Target: DUF4325 domain-containing protein from Candidatus Rokubacteria bacterium.

Target sequence: MKVIRLRDYGPRMRTAVHAQQVHDQIAQALKASSRVCLDFADIESVGETFLDRSLGALVAWHGATVFRSLVFAHCSPSVAASIGKAFPQAGPIRGASRKKQPQARTALSGC

Starting binder sequence: PSEAARAVERILRNLKSGEEFFIVLLAAQADPEAARVLRDWRNSLGEKERERYRKKFGILWEMMEELVQ

A model of the two together, with the target as the first chain:
Amino acid sequence: MKVIRLRDYGPRMRTAVHAQQVHDQIAQALKASSRVCLDFADIESVGETFLDRSLGALVAWHGATVFRSLVFAHCSPSVAASIGKAFPQAGPIRGASRKKQPQARTALSGC
Amino acid sequence: PSEAARAVERILRNLKSGEEFFIVLLAAQADPEAARVLRDWRNSLGEKERERYRKKFGILWEMMEELVQ
């Protein structure tokens, strides 16, 4: 199982750059492994932009089946809540209304 | 029952938000007893209830379906 240590990018995952780096690492690891561990040890917070462009993009591209391939390790309750909050709740998930690849993220470019 | 399974049961009795739902999914991913509680909960729902949850939670619901198979 491939392990991606998020703390290698810093304790606060906020930026689109972090999101792209992590997204690319996950995508690459999934080519070589059926399971990828995302290690949130020492991660204090994750931002909406990071989540949208990393996990959101993965789910938009692969669909919910990608969740079987991801292990979320060492998530604090606040990080887990942030992740759950970032997925759409008001009807459209990224794609509920049109079910497309929400790379465009019409909901928002967040802070 | 494990602590995770009890927490999942408590949350599912009054599931309100995506934040709570994702915490349930992580618990079920990590703990087989929590996964069983989640599966039993999902199986106890009628089709209308499942459709309401699917609409409310979107991709989180589909991730749950992948987890409990």

Everything said here about structure and binding was computed, not measured in a laboratory.

## Phe22→Leu with Glu62→Leu

These two mutations were made together in the starting design, the first parent sequence, and the mutant was predicted to bind far worse. Phe22, in the binder's helix 2, had lain against target residues Phe72, Ala80, Ile83, Gly84 and Phe87. Glu62, in helix 5, only grazed target Ala64. The mutant's predicted structure was too uncertain to show what either leucine did. Losing an aromatic ring from a largely nonpolar site may have contributed, but the pair cannot be separated. The parent sequence was kept.

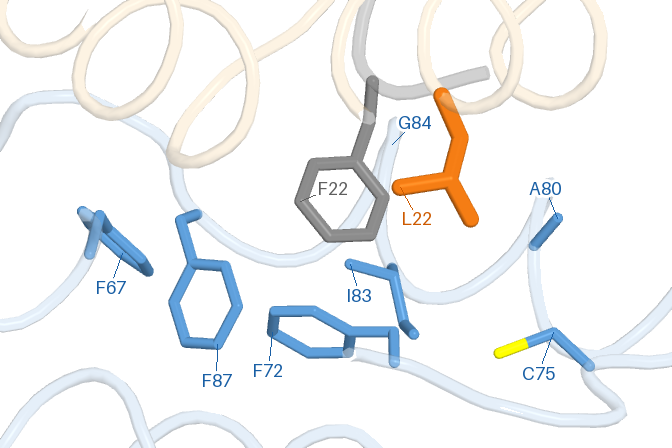
The Phe22→Leu mutation, with the old side chain in gray, the new one in orange and target residues, including Phe72, Ile83 and Phe87, in blue. These views use one predicted model apiece and draw its polar contacts as dashes; the description keeps to bonds found in a majority of the models.

## Met63→Phe with Glu66→Ile

This helix 5 pair was expected to help, and the mutant became the new parent sequence. Met63 had touched target Ala64, Phe67 and Phe87; Phe63 met Phe67 and Phe72 instead. Glu66 had contacted Ala64, Thr65 and Arg68, with a salt bridge to Arg68. Ile66 gave up that charge pairing but still touched Ala64 and Arg68. Nearby, binder Ile59 gained Phe67, Leu60 gained Gly84 and Glu62 gained Ala64, while Leu67 lost Phe67. Added nonpolar contact probably outweighed the lost salt bridge, though the two mutations were never tested apart.

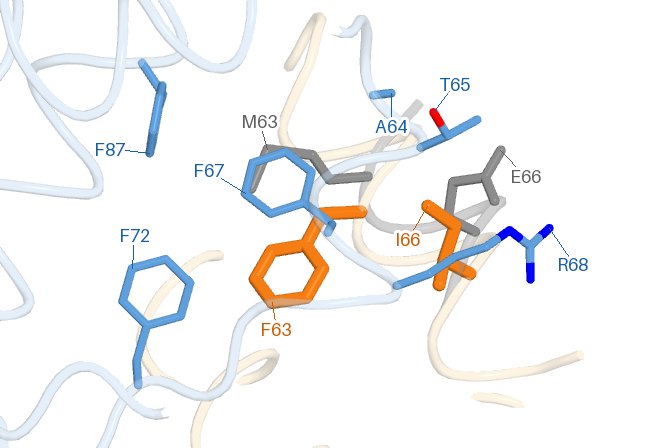
Met63→Phe and Glu66→Ile, shown with target residues Ala64, Phe67, Arg68 and Phe72.

## Phe22→Tyr

Adding one hydroxyl group to Phe22 made predicted binding much weaker. The contacts do not reveal why: Tyr22 touched the same target residues as Phe22, namely Phe72, Ala80, Ile83 and Gly84. One plausible inference is that the polar hydroxyl was poorly suited to these mostly nonpolar surroundings. The parent sequence did not change.

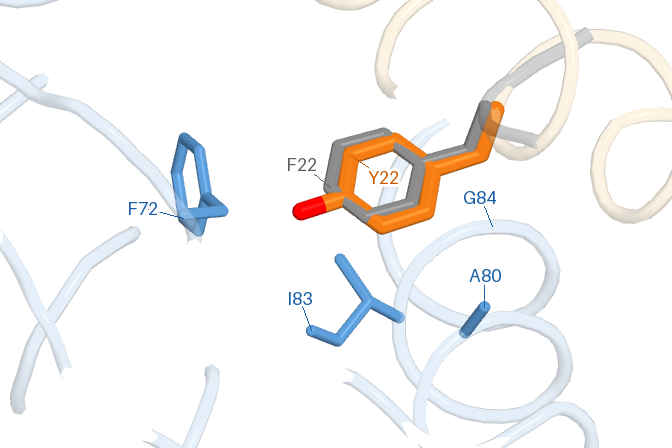
Phe22→Tyr, shown with target residues Phe72, Ala80, Ile83 and Gly84.

## Gln29→Ile with Leu60→Glu

The predicted effect of this mutant was strongly negative. In the parent sequence, the side chain of Gln29 in helix 2 hydrogen-bonded to the backbone of target strand residues Leu70 and Phe72, and also touched Val71. Leu60 in helix 5 lay against target Gly84, Phe87 and Pro88. No reliable arrangement was predicted for the mutant. Isoleucine cannot make the side-chain hydrogen bonds of glutamine, and glutamate brings charge to a nonpolar contact; either change, or both, could have hurt. The mutant was dropped.

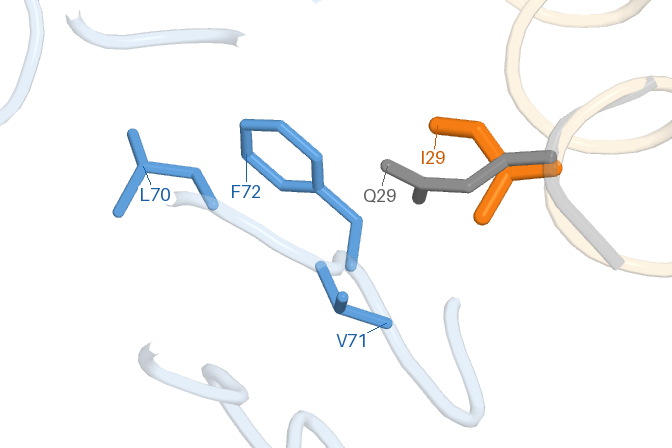
Gln29→Ile laid onto the parent's predicted pose, near target residues Leu70, Val71 and Phe72.

## Gln29→Leu with Phe63→Lys

This mutant, too, came out far behind the parent sequence in the prediction. Leu29 replaced the glutamine that bonded to the backbone of target Leu70 and Phe72, while Lys63 replaced the ring that touched target Phe67 and Phe72. The model gave no dependable placement for either new side chain. The likely costs were lost hydrogen bonding at 29 and a positive charge in an aromatic contact at 63, in unknown proportions. The parent sequence carried on.

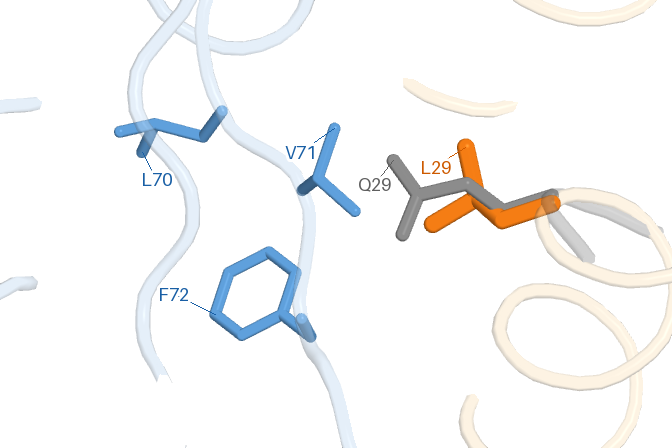
Gln29→Leu laid onto the parent's predicted pose, near target residues Leu70, Val71 and Phe72.

## Lys55→Arg with Phe63→Gln

Predicted binding was again much weaker. Lys55, in helix 4, had no steady contact with the target, whereas Phe63 touched target Phe67 and Phe72. Replacing that ring with polar glutamine is the more likely source of the harm, but the mutant did not isolate it, and its interface was not predicted with confidence. The parent sequence remained in place.

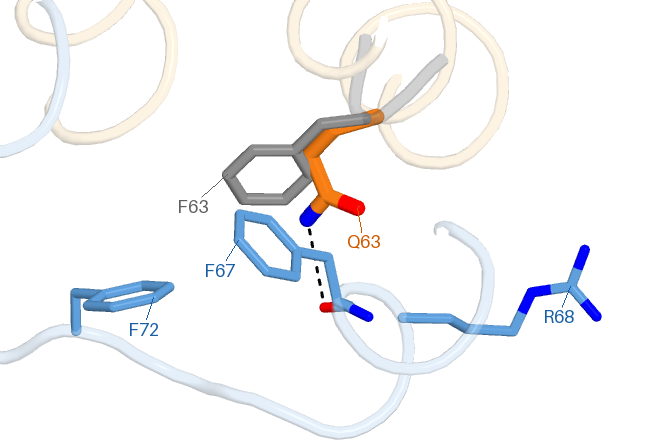
Phe63→Gln, shown with target residues Phe67, Arg68 and Phe72.

## Phe22→Val

Shortening Phe22 to valine, with nothing else altered, was predicted to hurt binding badly. Val22 still reached target Ala80 and Ile83 but no longer touched Phe72 or Gly84. Binder Leu60 also lost its contact with Gly84. Valine is nonpolar but smaller and not aromatic, so it probably filled the site less well. The mutation was not kept.

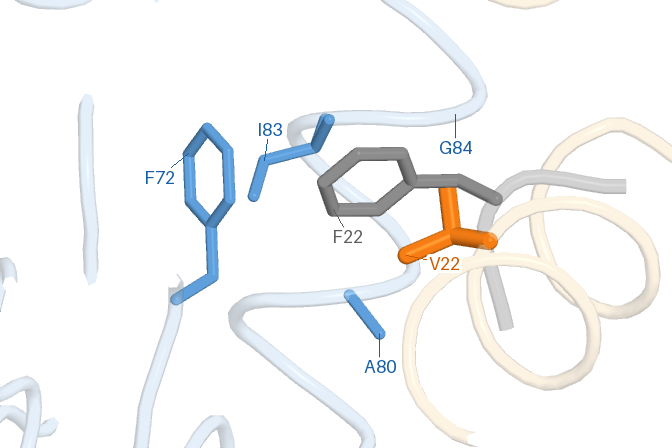
Phe22→Val, shown with target residues Phe72, Ala80, Ile83 and Gly84.

## Gln29→Trp with Phe63→Asp

This mutant was predicted to bind far worse than the parent sequence. Trp29 took the place of the glutamine bonded to the target's Leu70 and Phe72 backbone, and Asp63 took the place of the ring against Phe67 and Phe72. The predicted complex was too uncertain for new contacts to be read. A negative charge in place of an aromatic ring was probably unfavorable, but the share due to tryptophan is unknown. The parent sequence held.

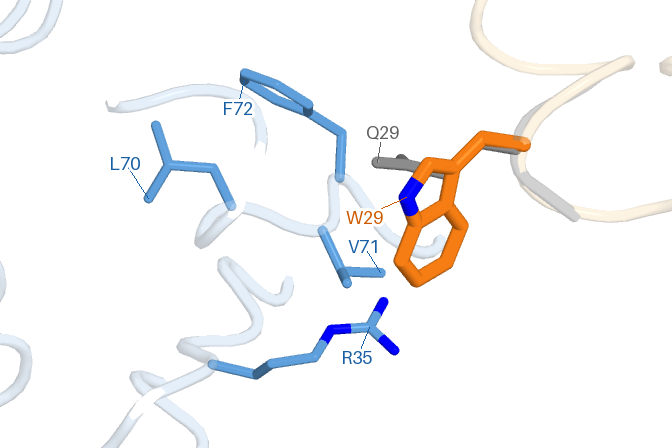
Gln29→Trp laid onto the parent's predicted pose, near target residues Leu70, Val71 and Phe72.

## Glu19→Arg

Reversing the charge at this helix 2 position was predicted to weaken binding, though less drastically than many other mutations. Glu19 had touched target Ala81 and Lys85, and Arg19 touched both as well. The difference was charge: arginine placed a positive group close to the positive Lys85, where repulsion is a likely cost. Binder Leu60 also lost its contact with target Gly84. Glutamate stayed in the parent sequence.

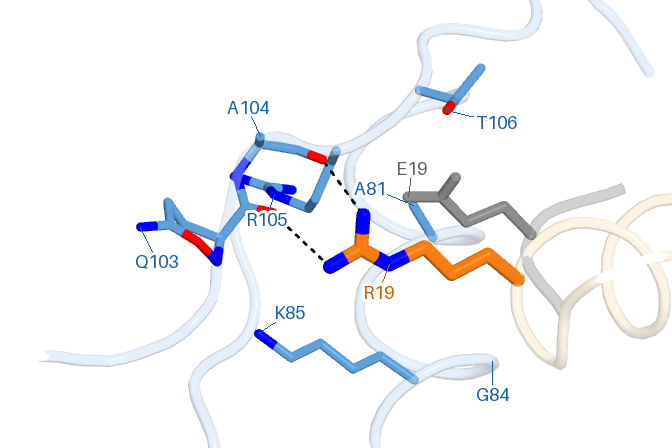
Glu19→Arg, shown with target residues Ala81, Gly84 and Lys85.

## Glu19→Trp with Phe63→Leu

The prediction placed this mutant far behind. Glu19 had lain beside target Ala81 and Lys85, and Phe63 against target Phe67 and Phe72. Trp19 removed the negative charge near Lys85, and Leu63 kept a nonpolar side chain but lost the ring. Either loss might matter. With no trustworthy interface to examine, the contacts could not decide between them, and the parent sequence was retained.

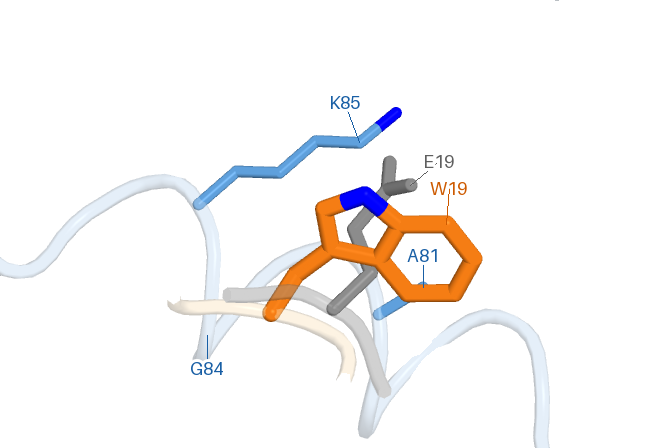
Glu19→Trp, shown with target residues Ala81, Gly84 and Lys85.

## Phe22→Trp with Phe63→Tyr

Swapping two aromatic residues for two others was expected to hurt, by a moderate margin. Trp22 kept the contacts with target Phe72, Ala80, Ile83 and Gly84, and added Phe87 and a side-chain hydrogen bond to the backbone of Ala80. Tyr63 kept Phe67 but lost Phe72. Elsewhere in the binder, Glu19 lost Ala81, Leu26 lost Cys75 and Gln29 lost its bond to Leu70. The larger tryptophan may have disturbed its neighbors, but Tyr63 could share the blame. The parent sequence stood.

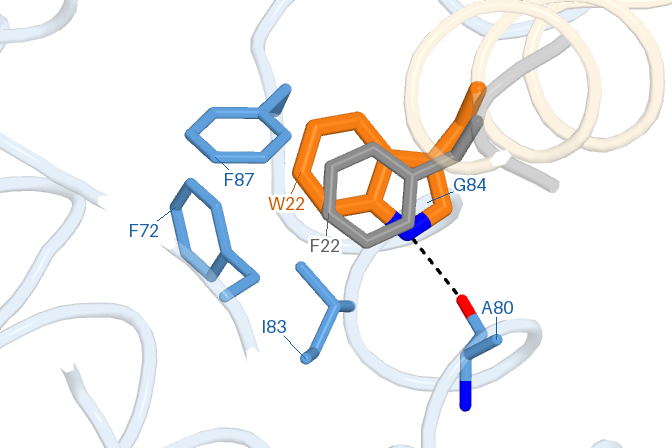
Phe22→Trp, shown with target residues Phe72, Ala80, Ile83, Gly84 and Phe87.

## Ala30→His

This single mutation was predicted to improve binding, and it entered the parent sequence. Ala30, in helix 2, had no steady contact with the target. The His30 side chain formed a hydrogen bond to the backbone of target Phe72, in the strand that Gln29 also contacts. Because nothing else was altered, the predicted gain belongs to this mutation, and the new polar contact is its likeliest source.

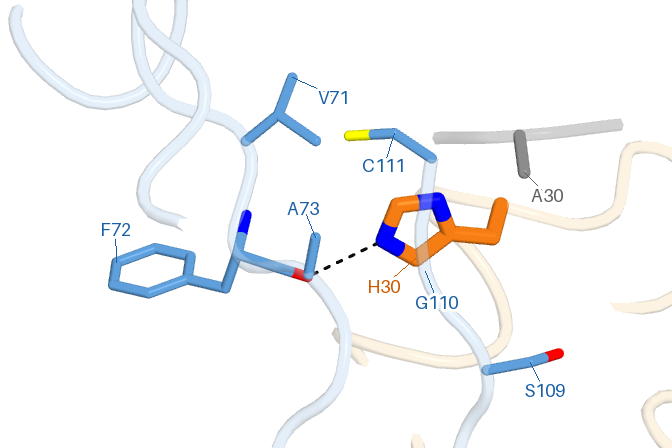
Ala30→His, shown with target residues Val71, Phe72 and Ala73.

## Leu26→Phe with Ile59→Phe

Two larger aromatic side chains made predicted binding much weaker. Phe26, in helix 2, kept target Phe72 and Cys75 and added Ala73. Phe59, in helix 5, kept Val59 but exchanged Ala64, Phe67 and Phe87 for Ala90. The binder shifted on the target, and Gln69 lost a hydrogen bond to Arg68. The added bulk may have forced that shift, though which ring was responsible is unclear. The mutant was set aside.

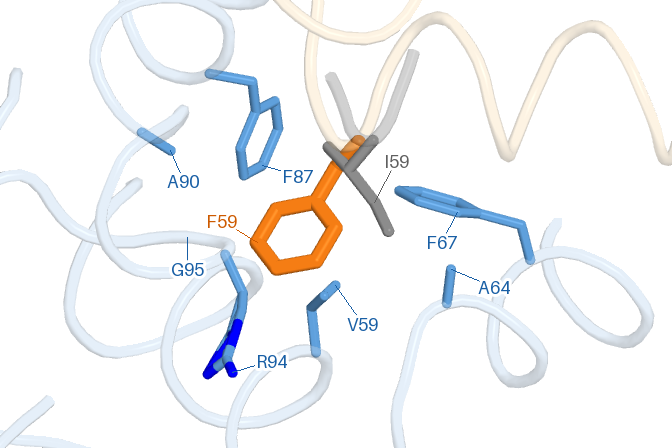
Ile59→Phe, shown with target residues Val59, Ala64, Phe67, Phe87 and Ala90.

## Phe22→Ile with Phe57→Leu

The predicted effect here was negative and large. Ile22 kept target Ala80, Ile83 and Gly84 but lost Phe72. Phe57, in helix 4, had barely met target Pro88, and Leu57 had no steady contact. The pose moved: binder Leu26 gained Ala80 while Glu19 lost Ala81. Loss of the ring at 22 is a reasonable suspect, but the second mutation prevents a firm assignment. The parent sequence was unchanged.

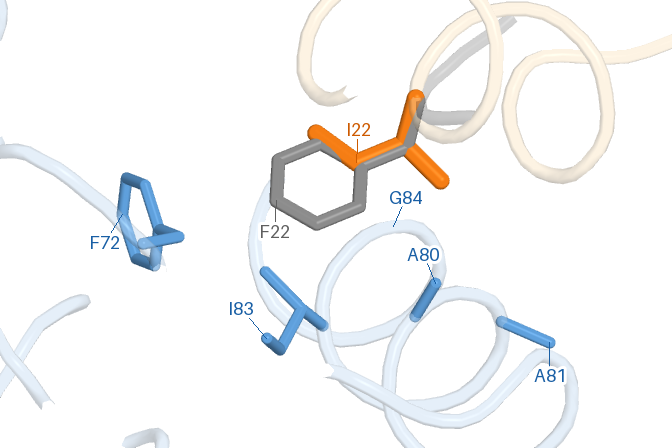
Phe22→Ile, shown with target residues Phe72, Ala80, Ala81, Ile83 and Gly84.

## Glu19→Lys with His30→Phe

This mutant was predicted to bind far worse. Lys19 still touched target Ala81 but not Lys85. Phe30 lay against target Val71 and Phe72, yet could not replace the histidine side chain's hydrogen bond to the Phe72 backbone. Unfavorable charge at 19 and the lost bond at 30 are both credible causes, and they were not separated. Glu19 and His30 both stayed.

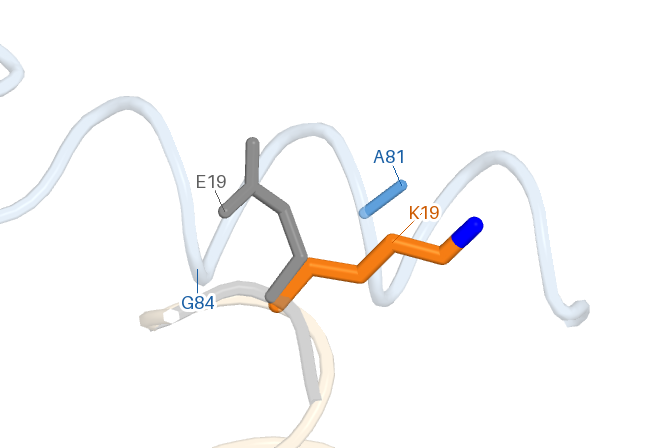
Glu19→Lys, with the parent binder laid onto the mutant's predicted pose, near target residues Ala81 and Gly84.

## Gly18→Pro with Leu26→Ile

Together, these helix 2 mutations came out ahead in the prediction and gave a new parent sequence. Gly18 had only brushed target Gly84, whereas Pro18 made contact with Gln89 in a target loop. Ile26 kept leucine's contacts with Phe72 and Cys75, and binder His30 gained Ala73. The extra contacts may explain the gain, but how much each mutation contributed is unknown.

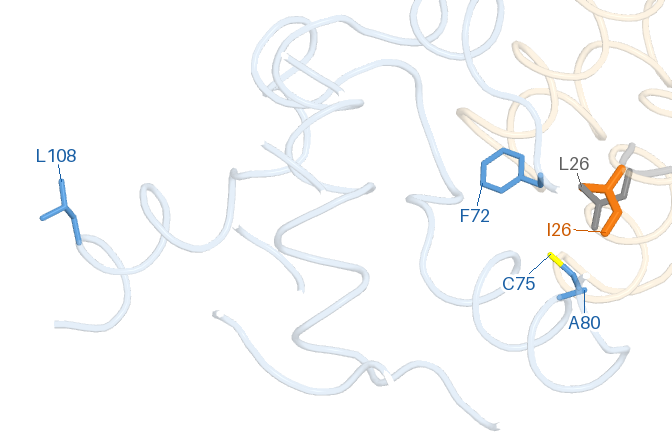
Leu26→Ile, shown with target residues Phe72, Cys75 and Ala80.

## Glu47→Pro with Trp61→Tyr

Predicted binding was essentially unchanged. Glu47, in helix 4, and Trp61, in helix 5, had no steady target contact before or after mutation, which fits the lack of effect. The parent sequence was kept.

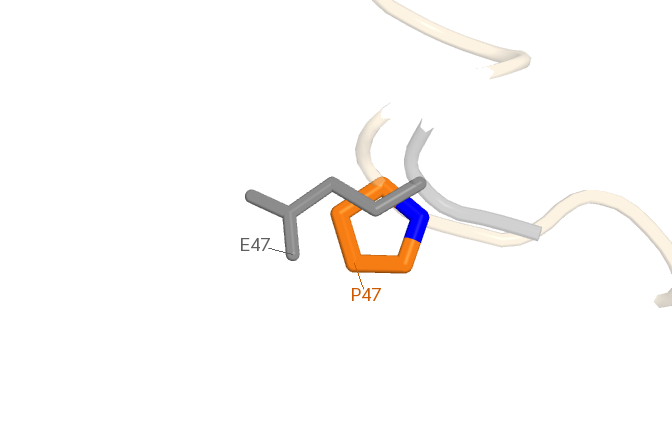
Glu47→Pro, with no target residue close enough to be drawn.

## Trp61→Tyr

On its own, this mutation also made almost no predicted difference. Neither aromatic side chain held a steady contact with the target, so the interface had little to gain or lose. Trp61 remained in the parent sequence.

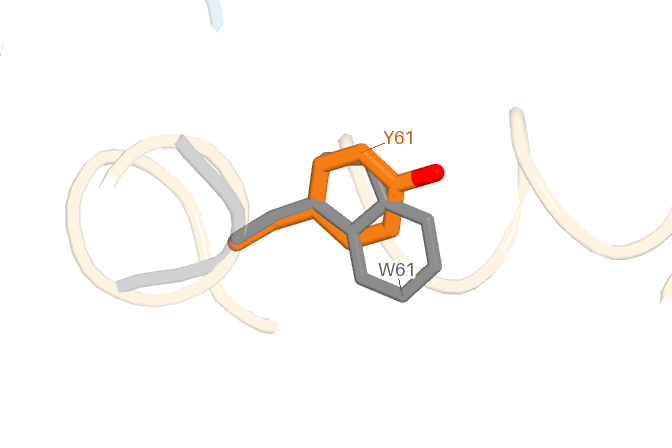
Trp61→Tyr, with no target residue close enough to be drawn.

## Glu20→Gln with Lys48→Glu

This mutant was predicted to bind about as well as the parent sequence. Position 20, in helix 2, and position 48, in helix 4, lacked steady target contacts throughout. Small rearrangements appeared elsewhere: binder Pro18 traded Gln89 for Pro88, and Leu60 gained Pro88. They brought no clear predicted benefit, and the mutant was not adopted.

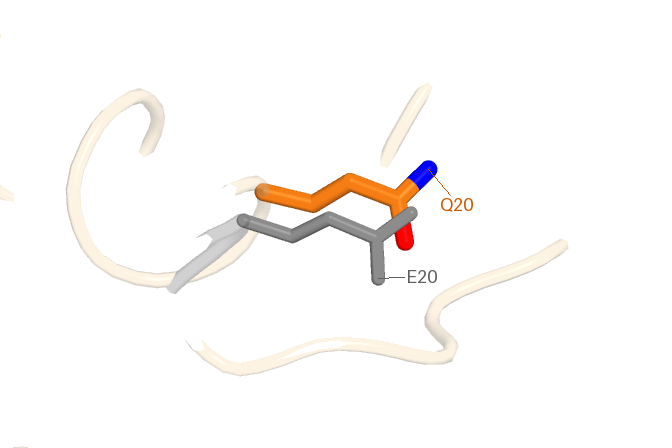
Glu20→Gln, with no target residue close enough to be drawn.

## The best design and what this target wants

The best design was the parent sequence carrying Gly18→Pro, Leu26→Ile, Ala30→His, Met63→Phe and Glu66→Ile. It was predicted, with a confident interface, to bind far better than the starting design.

Final binder sequence: PSEAARAVERILRNLKSPEEFFIVLIAAQHDPEAARVLRDWRNSLGEKERERYRKKFGILWEFMEILVQ

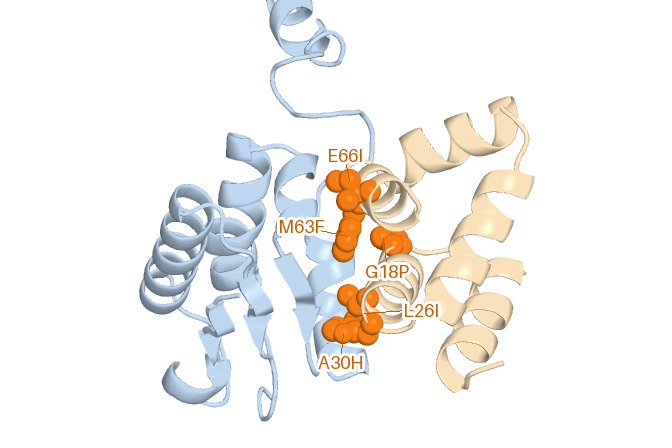
The whole final complex, with the target in pale blue, the binder in pale orange and the side chains that differ from the start as orange spheres.

The predictions favor a binder that sets two helices against this target, each with its own demands. In helix 2, position 22 calls for phenylalanine. Tyrosine and valine each hurt when tested alone, and mutants with leucine, isoleucine or tryptophan there also fell behind, though each carried a second mutation. Nonpolar character, size and the absence of a polar group all seem to matter.

Beside it, positions 29 and 30 should offer side chains that hydrogen-bond to the target's strand backbone. His30 has the clearest support, having helped alone; Gln29 was replaced only in paired mutants, all much worse. Position 19 favors negative charge near target Lys85, and arginine alone was unfavorable. Pro18 and Ile26 are a promising pair whose separate value is unknown.

In helix 5, Phe63 and Ile66 improved the prediction together. Every later replacement of Phe63 accompanied a loss, but always alongside another mutation, so its importance is likely rather than proven. Ile59 and Leu60 supply further nonpolar contact; bulk at 59 and charge at 60 look risky, again from paired tests only.

The main things to avoid are positive charge near Lys85, polar or undersized replacements for Phe22, and the loss of side chains that bond to the strand. Positions 20, 47, 48 and 61, which lie away from the target, tolerated the mutations tried and offer little leverage over predicted binding.